# Substitutions in an antibody Fv against a Clostridiaceae core-binding domain protein

The target was the core-binding (CB) domain-containing protein from Clostridiaceae.

Target sequence (residues cited without a prefix): MTKSNFKAYLKKQGQSIGKYYPKGKALGLNAINDIIMWANRVERLFDLNLDVIAQGSKETQELLKKINHSNLVSDKQKRNYSGAVRAYFEFINGHVLPSEQ

Starting Fv (heavy chain H: and light chain L:, each numbered sequentially): VH: QVELVQSGAEVKKPGESLKISCKGSGYDFDKGFIGWVRQAPGKGLEWMGIIYTLFDLSRYSPSFQGQVTISADKSISTAYLQWSSLKASDTAMYYCARIRIQNTDNGREYWGQGTLVTVSS VL: DIALTQPASVSGSPGQSITISCTGTSSDIGINNYVSWYQQHPGKAPKLMIYEVSKRPSGVSNRFSGSKSGNTASLTISGLQAEDEADYYCSSYDPRLLLAVFGGGTKLTVL

The predicted pose of the binder on its target:
Amino acid sequence: MTKSNFKAYLKKQGQSIGKYYPKGKALGLNAINDIIMWANRVERLFDLNLDVIAQGSKETQELLKKINHSNLVSDKQKRNYSGAVRAYFEFINGHVLPSEQ
Amino acid sequence: QVELVQSGAEVKKPGESLKISCKGSGYDFDKGFIGWVRQAPGKGLEWMGIIYTLFDLSRYSPSFQGQVTISADKSISTAYLQWSSLKASDTAMYYCARIRIQNTDNGREYWGQGTLVTVSS
Amino acid sequence: DIALTQPASVSGSPGQSITISCTGTSSDIGINNYVSWYQQHPGKAPKLMIYEVSKRPSGVSNRFSGSKSGNTASLTISGLQAEDEADYYCSSYDPRLLLAVFGGGTKLTVL
Repeated sequence: MTKSNFKAYLKKQGQSIGKYYPKGKALGLNAINDIIMWANRVERLFDLNLDVIAQGSKETQELLKKINHSNLVSDKQKRNYSGAVRAYFEFINGHVLPSEQ
Repeated sequence: QVELVQSGAEVKKPGESLKISCKGSGYDFDKGFIGWVRQAPGKGLEWMGIIYTLFDLSRYSPSFQGQVTISADKSISTAYLQWSSLKASDTAMYYCARIRIQNTDNGREYWGQGTLVTVSS
Repeated sequence: DIALTQPASVSGSPGQSITISCTGTSSDIGINNYVSWYQQHPGKAPKLMIYEVSKRPSGVSNRFSGSKSGNTASLTISGLQAEDEADYYCSSYDPRLLLAVFGGGTKLTVL
């Protein structure tokens, strides 16, 4: 994961209200660090590199399914990890993750 | 405990097909990836490509793109390297390696014993 | 083909230190921290000795150390022993492309 570039991306996008965390919040360093931490945890949990997986919509959607069916994560973690993965996909591709096909 | 066992040596003629195997044990086959490495006789090491077993996702080094197929069968924890039509220049030792990207086992990598492929008329 | 340049051979006497160089581009070595060193004895599979420039895998002797400066990575073997006689390969890996390259290899002879 390209951590420093992702952090810069989140800072820039976090100036848009409601983009990646609860609506009405802007540029919270804690929220940005949490998203990065969750992306790191996904990489460790599934032993993958988001720079590779997030290049493809199909692979990213499959990862989201693996997160949601995992017995190793709580329901809160499922939401947080999925949000971080979607944010990383947008960072890599410049557009939101398409709906599953 | 972690072990990669490759299929035995092969002697083939040009134009024949071949599929060699790399069976993993002692670990979760869905974690990390399997890479394939070629070493021609008396030559150095060359990365051929990898497969992410969890996603059935293969990536190839440019000089091997379209030359071989990398695949896996998760039900038997086995990765494969396959040629549709062998050439004499395919004569080499072929290694598989299990590499973890995250949650490394203190940097440990596991390598198969190698499969010698000889292609001659 | 060969993207990383290594000397063809190096030699040393038991107890000495030797260094093997590996030179590439800025993208291969200079700004890339996924640089590894492999040891290969005749007829054996390669063994990872150094990863991420300077980290040792569990079970690798601290006589093996790695570093880089500019576009050159270095493997240093201190207290040279007979079993260190082998071929040594550097490798550079780009995790975004899943592309790796090896250096041409260096034959280490222990005199």

All structures and binding effects were computed with a model, and none was measured.

## Mutant 1: H:F33->N, H:L54->Q, H:Q102->K

The change was H:F33->N with H:L54->Q and H:Q102->K, and the predicted verdict was stabilizing for binding relative to the starting template. H:K102 kept the glutamine's packing on target E43 and its backbone hydrogen bond to D47, gave up packing on R44 and D47, and added a salt bridge to E43. H:Q54 exchanged the leucine's contact with K66 for a hydrogen bond to the F46 backbone. H:N33 grazed D47, where phenylalanine had made no steady contact.

Nearby, H:F55 and H:I101 gained packing, while L:R96 lost its backbone hydrogen bond to Q55. The new polar contacts plausibly suited this acidic patch, though no substitution was isolated. This mutant became the template.

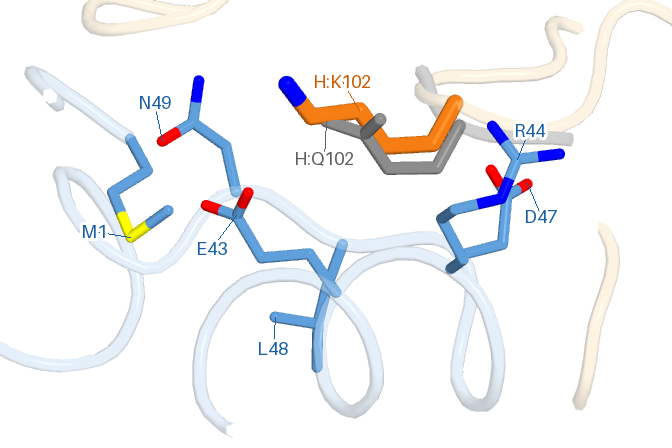
H:Q102->K near E43, R44 and D47, with the old side chain gray, the new one orange and target residues blue. Only one of the repeated predictions is pictured each time, with dashes for its possible hydrogen bonds; the description keeps to bonds found in a majority of the models.

## Mutant 2: H:Y52->A, L:P95->L

The H:Y52->A and L:P95->L substitutions severely compromised predicted affinity. In the template, H:Y52 of CDR-H2 lay against L48 and I53 and hydrogen-bonded to the N49 backbone, while the L:P95 backbone bonded to N49. The mutant could not be placed reliably. Alanine probably left the hydrophobic patch uncovered, but replacing proline could also have disturbed CDR-L3.

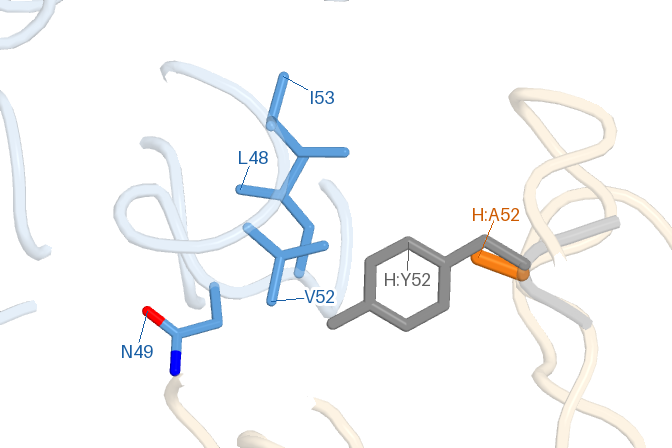
H:Y52->A beside target L48, N49, V52 and I53.

## Mutant 3: H:I101->K, L:P95->L

With H:I101->K and L:P95->L, predicted affinity was greatly diminished versus the template. H:I101 in CDR-H3 had rested on D47 and L48 and made a backbone hydrogen bond to D47. No dependable complex emerged. Lysine may have fitted that snug site poorly despite the neighbouring acid, although L:P95->L, shared with mutant 2, could have explained both losses.

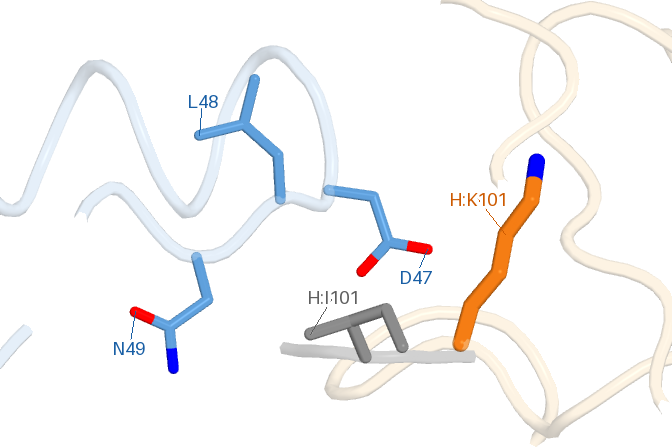
H:I101->K overlaid on the template pose, with target D47, L48 and N49.

## Mutant 4: H:N33->D, H:L57->M, H:R59->L

This mutant carried H:N33->D, H:L57->M and H:R59->L, and was computed to be strongly destabilizing for binding. The original residues had made only glancing contacts: H:N33 with D47, and H:L57 and H:R59 with the helical surface around V52. The new binding geometry was uncertain. Repulsion between the introduced aspartate and D47 was one possible cause, as was removing a positive charge near an acidic surface.

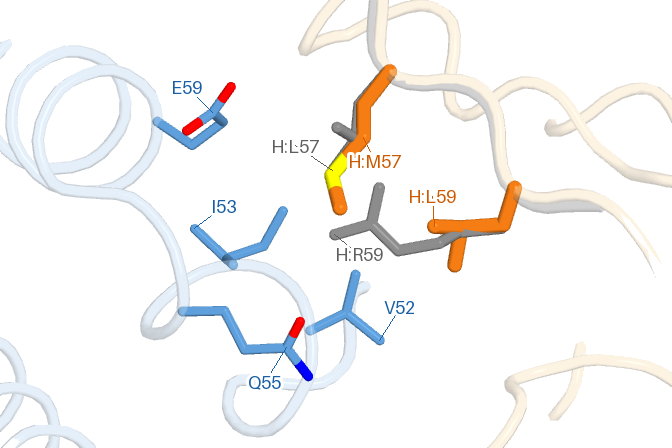
H:L57->M and H:R59->L overlaid on the template pose, with target V52, I53, Q55 and E59.

## Mutant 5: L:I31->D, L:L98->V

The L:I31->D and L:L98->V substitutions boosted predicted affinity. Position L:31 in CDR-L1 had no steady target contact in either form, and the shorter L:V98 in CDR-L3 still packed against V52. Elsewhere, N49 gained packing from H:K102 and a hydrogen bond from L:Y93, but its backbone lost the bond from H:Y52, and L:R96 stopped packing on D51. The substituted residues' own contacts did not explain the gain. This mutant became the template.

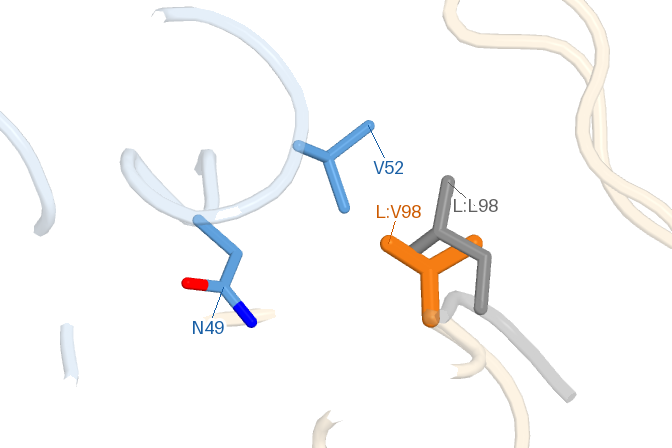
L:L98->V beside target N49 and V52.

## Mutant 6: H:Y52->L, H:R59->Y, H:I101->F

After H:Y52->L, H:R59->Y and H:I101->F, modelled affinity stood far below the template's. H:Y52 had covered L48 and V52, H:R59 had leaned on V52, and H:I101 had fitted against D47 and L48. The mutant gave no trustworthy pose. All the replacements could offer nonpolar packing, which suggested that shape mattered as well as hydrophobicity.

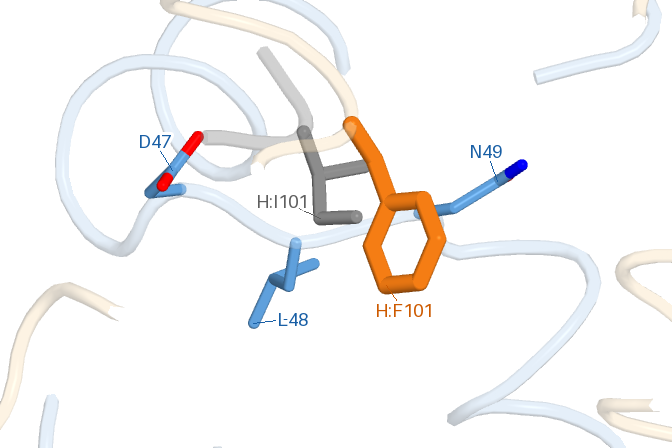
H:I101->F beside target D47, L48 and N49.

## Mutant 7: H:D30->E, L:P95->N, L:V98->L

The change was H:D30->E with L:P95->N and L:V98->L, and the computed verdict was stabilizing for binding. H:E30 in CDR-H1 formed a salt bridge to K66 that the shorter aspartate had not made. Restoring leucine at L:98 extended its packing from V52 to D51 as well. L:N95 lost the proline's faint contact with N49, and H:K102 lost its salt bridge to E43. Longer reach at H:30 or L:98 may have helped, but their contributions were not separated. This mutant became the template.

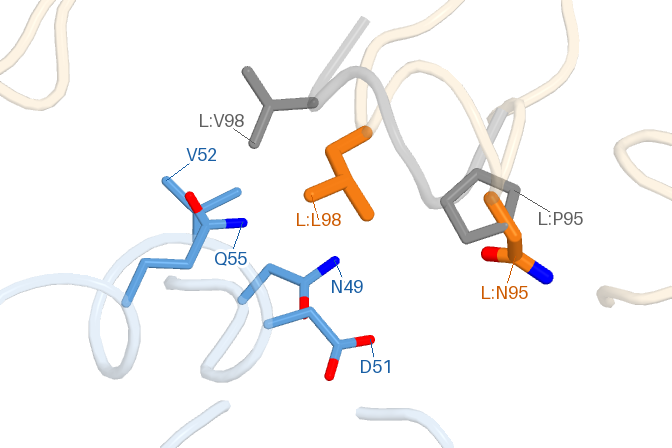
L:V98->L and L:P95->N with target N49, D51, V52 and Q55.

## Mutant 8: H:E30->S, H:I99->R, H:K102->Q

The H:E30->S, H:I99->R and H:K102->Q substitutions compromised predicted affinity. Serine dropped the K66 salt bridge, and H:R99 only brushed D47, as isoleucine had. H:Q102 kept its E43 contact and backbone bond to D47, shifted its packing from N49 to R44, and bonded to the L48 backbone. Its neighbour H:N103 lost both packing and a backbone hydrogen bond with D47, so a looser hold on the target loop may have contributed.

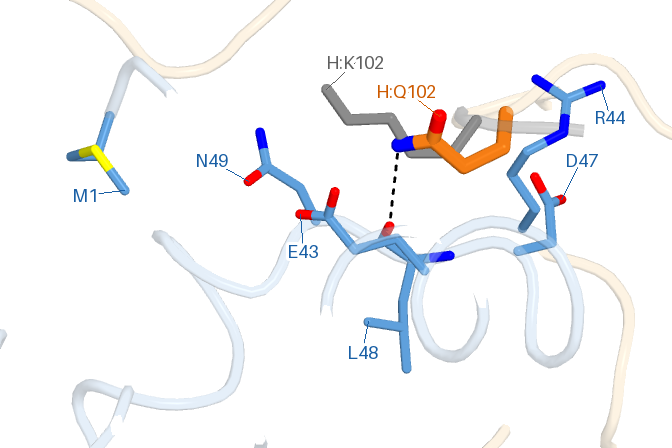
H:K102->Q among target E43, R44, D47, L48 and N49.

## Mutant 9: H:K102->F, H:N103->R

With H:K102->F and H:N103->R, predicted affinity was diminished versus the template. H:F102 retained the backbone bond to D47 and lay against R44, L48 and N49, but left E43. H:R103 merely packed on D47, whereas asparagine had also contacted R44 and made hydrogen bonds to both residues. H:I101 lost packing on D47 and N49 too. The added bulk apparently did not compensate for that hydrogen-bond network.

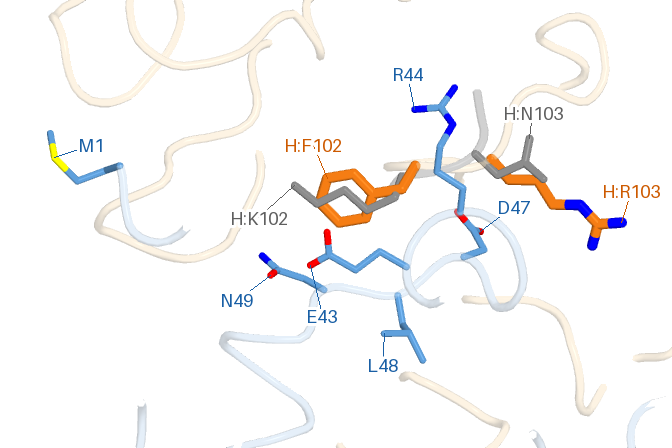
H:K102->F and H:N103->R among target E43, R44, D47, L48 and N49.

## Mutant 10: H:Y52->N, H:R100->K, H:I101->Q

This mutant combined H:Y52->N, H:R100->K and H:I101->Q, and was predicted to be strongly destabilizing for binding. H:Y52 had covered L48, V52 and I53, H:I101 had lain along D47 to N49, and H:R100 had only skimmed D47. No reliable arrangement was found. Putting polar amides in place of two side chains that covered L48 probably removed important nonpolar packing.

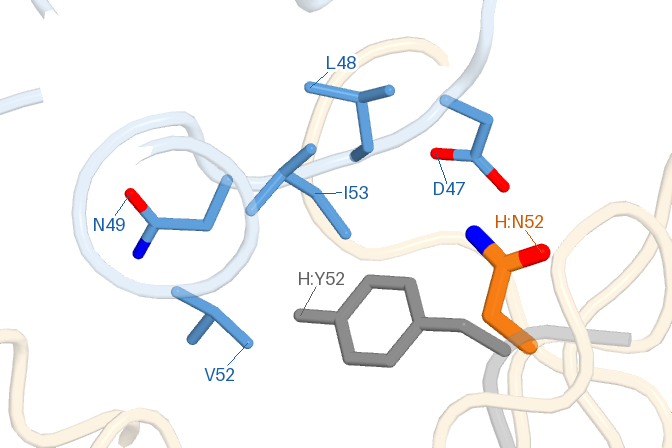
H:Y52->N overlaid on the template pose, with target L48, V52 and I53.

## Mutant 11: H:N33->R, H:R100->K

The H:N33->R and H:R100->K substitutions sharply reduced predicted affinity. In this template, H:N33 hydrogen-bonded to both the side chain and backbone of D47, while H:R100 was peripheral. The mutant's placement was unresolved. Arginine complemented D47 in charge but may have been too long for the asparagine's site. A cost from H:K100, also present in mutant 10, could not be excluded.

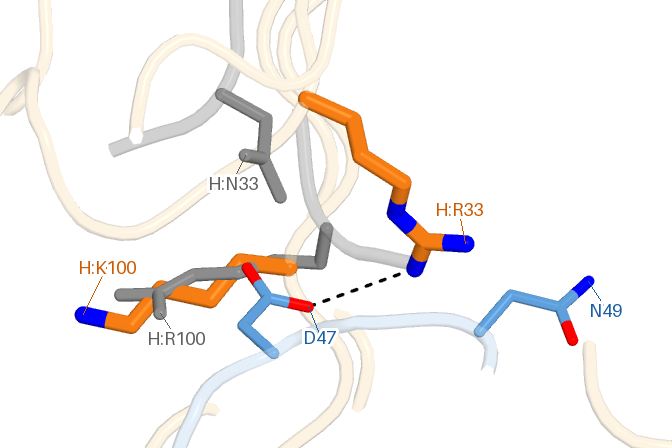
H:N33->R and H:R100->K near target D47 and N49.

## Mutant 12: H:N33->F, H:R100->H, H:K102->R

After H:N33->F, H:R100->H and H:K102->R, computed affinity fell far below the template's. The model settled on no convincing complex. Phenylalanine could not supply the asparagine's side-chain hydrogen bonds to D47, and arginine may have crowded the lysine's site by E43 and N49. The starting design had formed an interface with H:F33, so the collapse probably depended on the surrounding substitutions too.

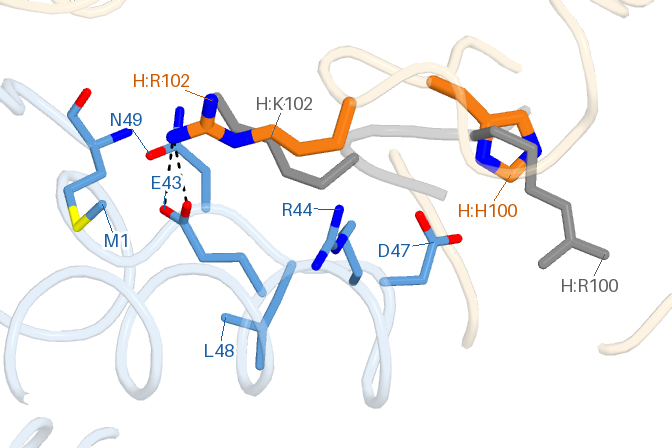
H:K102->R and H:R100->H near target E43, R44, D47 and N49.

## Mutant 13: H:E30->D, H:S58->P, H:R100->F

The change was H:E30->D with H:S58->P and H:R100->F, and the predicted verdict was neutral for binding. Aspartate reached K66 this time, so the salt bridge did not strictly require glutamate. Position H:58 made no steady contact before or after, and H:F100 grazed D47 as arginine had. H:I101 lost its N49 packing, but the interface otherwise changed little. The template was kept.

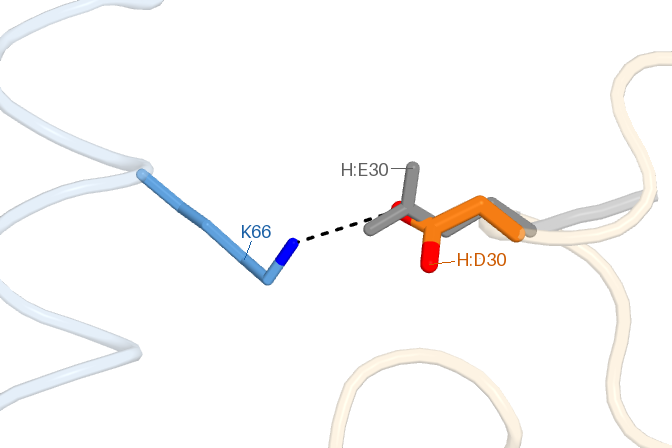
H:E30->D beside target K66.

## Mutant 14: H:F55->E, H:I101->K

The H:F55->E and H:I101->K substitutions severely compromised modelled affinity. H:F55 in CDR-H2 had nestled among L48, I53, E59, E62, L63 and K66. No credible pose remained. Glutamate would have put a negative charge into a hydrophobic pocket with acids on its rim, a likely penalty. Lysine again displaced the isoleucine lining the D47 to N49 loop, so either change could have been responsible.

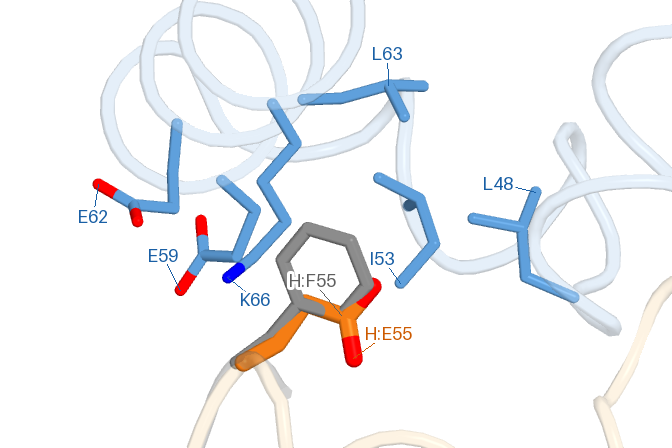
H:F55->E overlaid on the template pose, with target L48, I53, E59, E62, L63 and K66.

## Mutant 15: H:F55->I, H:R59->A, H:I99->L

With H:F55->I, H:R59->A and H:I99->L, predicted affinity was greatly diminished versus the template. The complex could not be modelled with confidence. Isoleucine preserved hydrophobicity at H:55 but probably could not fill the pocket as the flat ring had. Alanine also removed the arginine's reach to V52, while the change at H:99 affected only a marginal D47 contact.

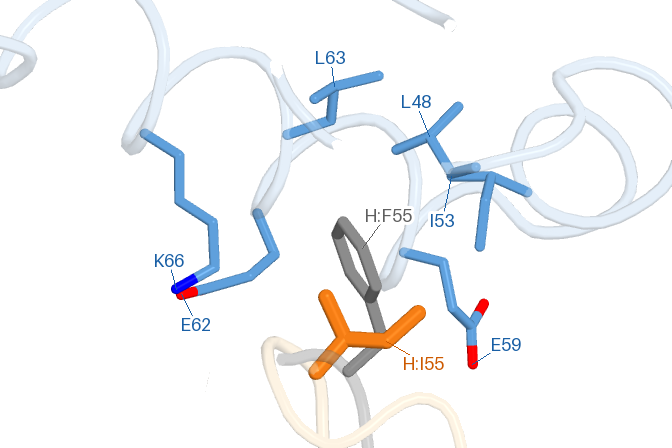
H:F55->I overlaid on the template pose, with target L48, I53, E59, E62, L63 and K66.

## Mutant 16: H:R59->K, H:R100->S, L:Y93->A

This mutant carried H:R59->K, H:R100->S and L:Y93->A, and was computed to be destabilizing for binding. H:K59 stayed on V52 and added a hydrogen bond to Q55, and H:S100 bonded to D47. H:L57 gained packing on E59, and H:K102 regained its E43 salt bridge.

Against these gains, N49 lost its hydrogen bond from L:Y93 and its packing with H:I101 and H:K102, and H:N103 lost its backbone bond to D47. The losses around the target loop seemed to outweigh the new contacts.

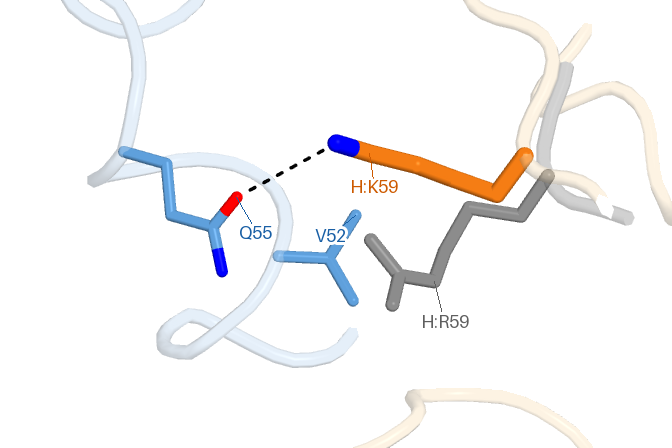
H:R59->K beside target V52 and Q55.

## Mutant 17: H:E30->K, H:R100->F, L:Y93->W

The H:E30->K, H:R100->F and L:Y93->W substitutions left predicted affinity about the same. H:K30 gave up the K66 salt bridge, H:F100 settled against D47, and L:W93 replaced the tyrosine's hydrogen bond to N49 with packing. H:K102 also recovered its bridge to E43. Either the lost polar contacts mattered little or the gains offset them. The template was kept.

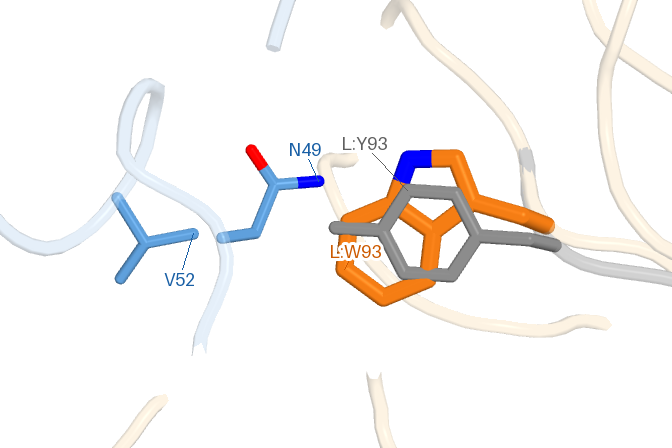
L:Y93->W beside target N49 and V52.

## Mutant 18: H:Y52->N, H:F55->Y

After H:Y52->N and H:F55->Y, predicted affinity stood far below the template's. Both original rings had packed against L48 and I53, and the mutant had no well-defined pose. Asparagine removed one ring, while tyrosine added a hydroxyl that may have been hard to bury. Because H:Y52->N had also accompanied the large loss in mutant 10, tolerance for tyrosine at H:55 remained unknown.

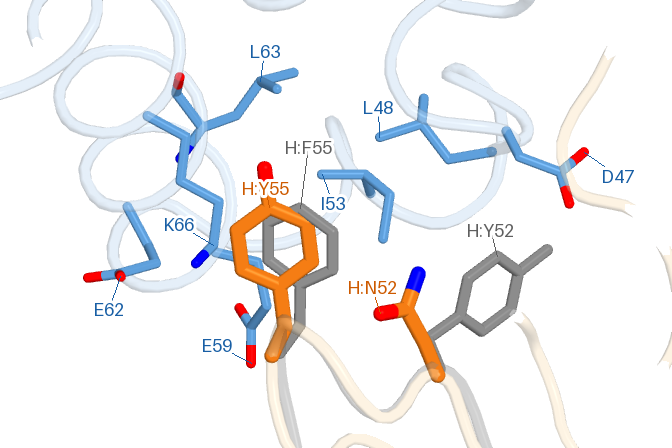
H:F55->Y and H:Y52->N overlaid on the template pose, with target L48, I53, E62, L63 and K66.

## The final design and what the predictions favored

Mutant 7 was the best design, with far better predicted binding than the start. It carried H:D30->E, H:F33->N, H:L54->Q, H:Q102->K, L:I31->D and L:P95->N, and its interface was modelled with confidence.

Final Fv: VH: QVELVQSGAEVKKPGESLKISCKGSGYDFEKGNIGWVRQAPGKGLEWMGIIYTQFDLSRYSPSFQGQVTISADKSISTAYLQWSSLKASDTAMYYCARIRIKNTDNGREYWGQGTLVTVSS VL: DIALTQPASVSGSPGQSITISCTGTSSDIGDNNYVSWYQQHPGKAPKLMIYEVSKRPSGVSNRFSGSKSGNTASLTISGLQAEDEADYYCSSYDNRLLLAVFGGGTKLTVL

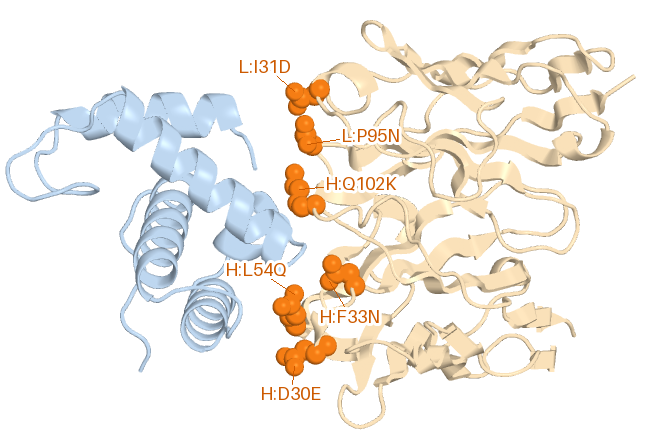
The final complex, with the target pale blue, the binder pale orange and side chains that differ from the start as orange spheres.

Every mutant combined substitutions, so preferences at single positions were inferences. On the target's hydrophobic patch, the predictions favored aromatic rings: H:Y52 over L48, V52 and I53, and H:F55 among L48, I53 and L63. Long side chains at H:R59 and L:L98 added cover on V52.

Around the D47 to N49 loop, they favored amides at H:N33, H:Q54 and H:N103 for hydrogen bonding, a branched hydrophobic H:I101, lysine at H:102, and tyrosine or tryptophan at L:93 against N49. The backbone from H:101 to H:103 also held D47. Position H:30 accepted either charge in the combinations tried, and H:100 accepted phenylalanine.

The predictions disfavored combinations that removed either CDR-H2 ring, put charged, polar or aromatic side chains at H:101, replaced H:N33 with a charged or bulky residue, or weakened the hold of H:N103 and L:Y93 on the target loop.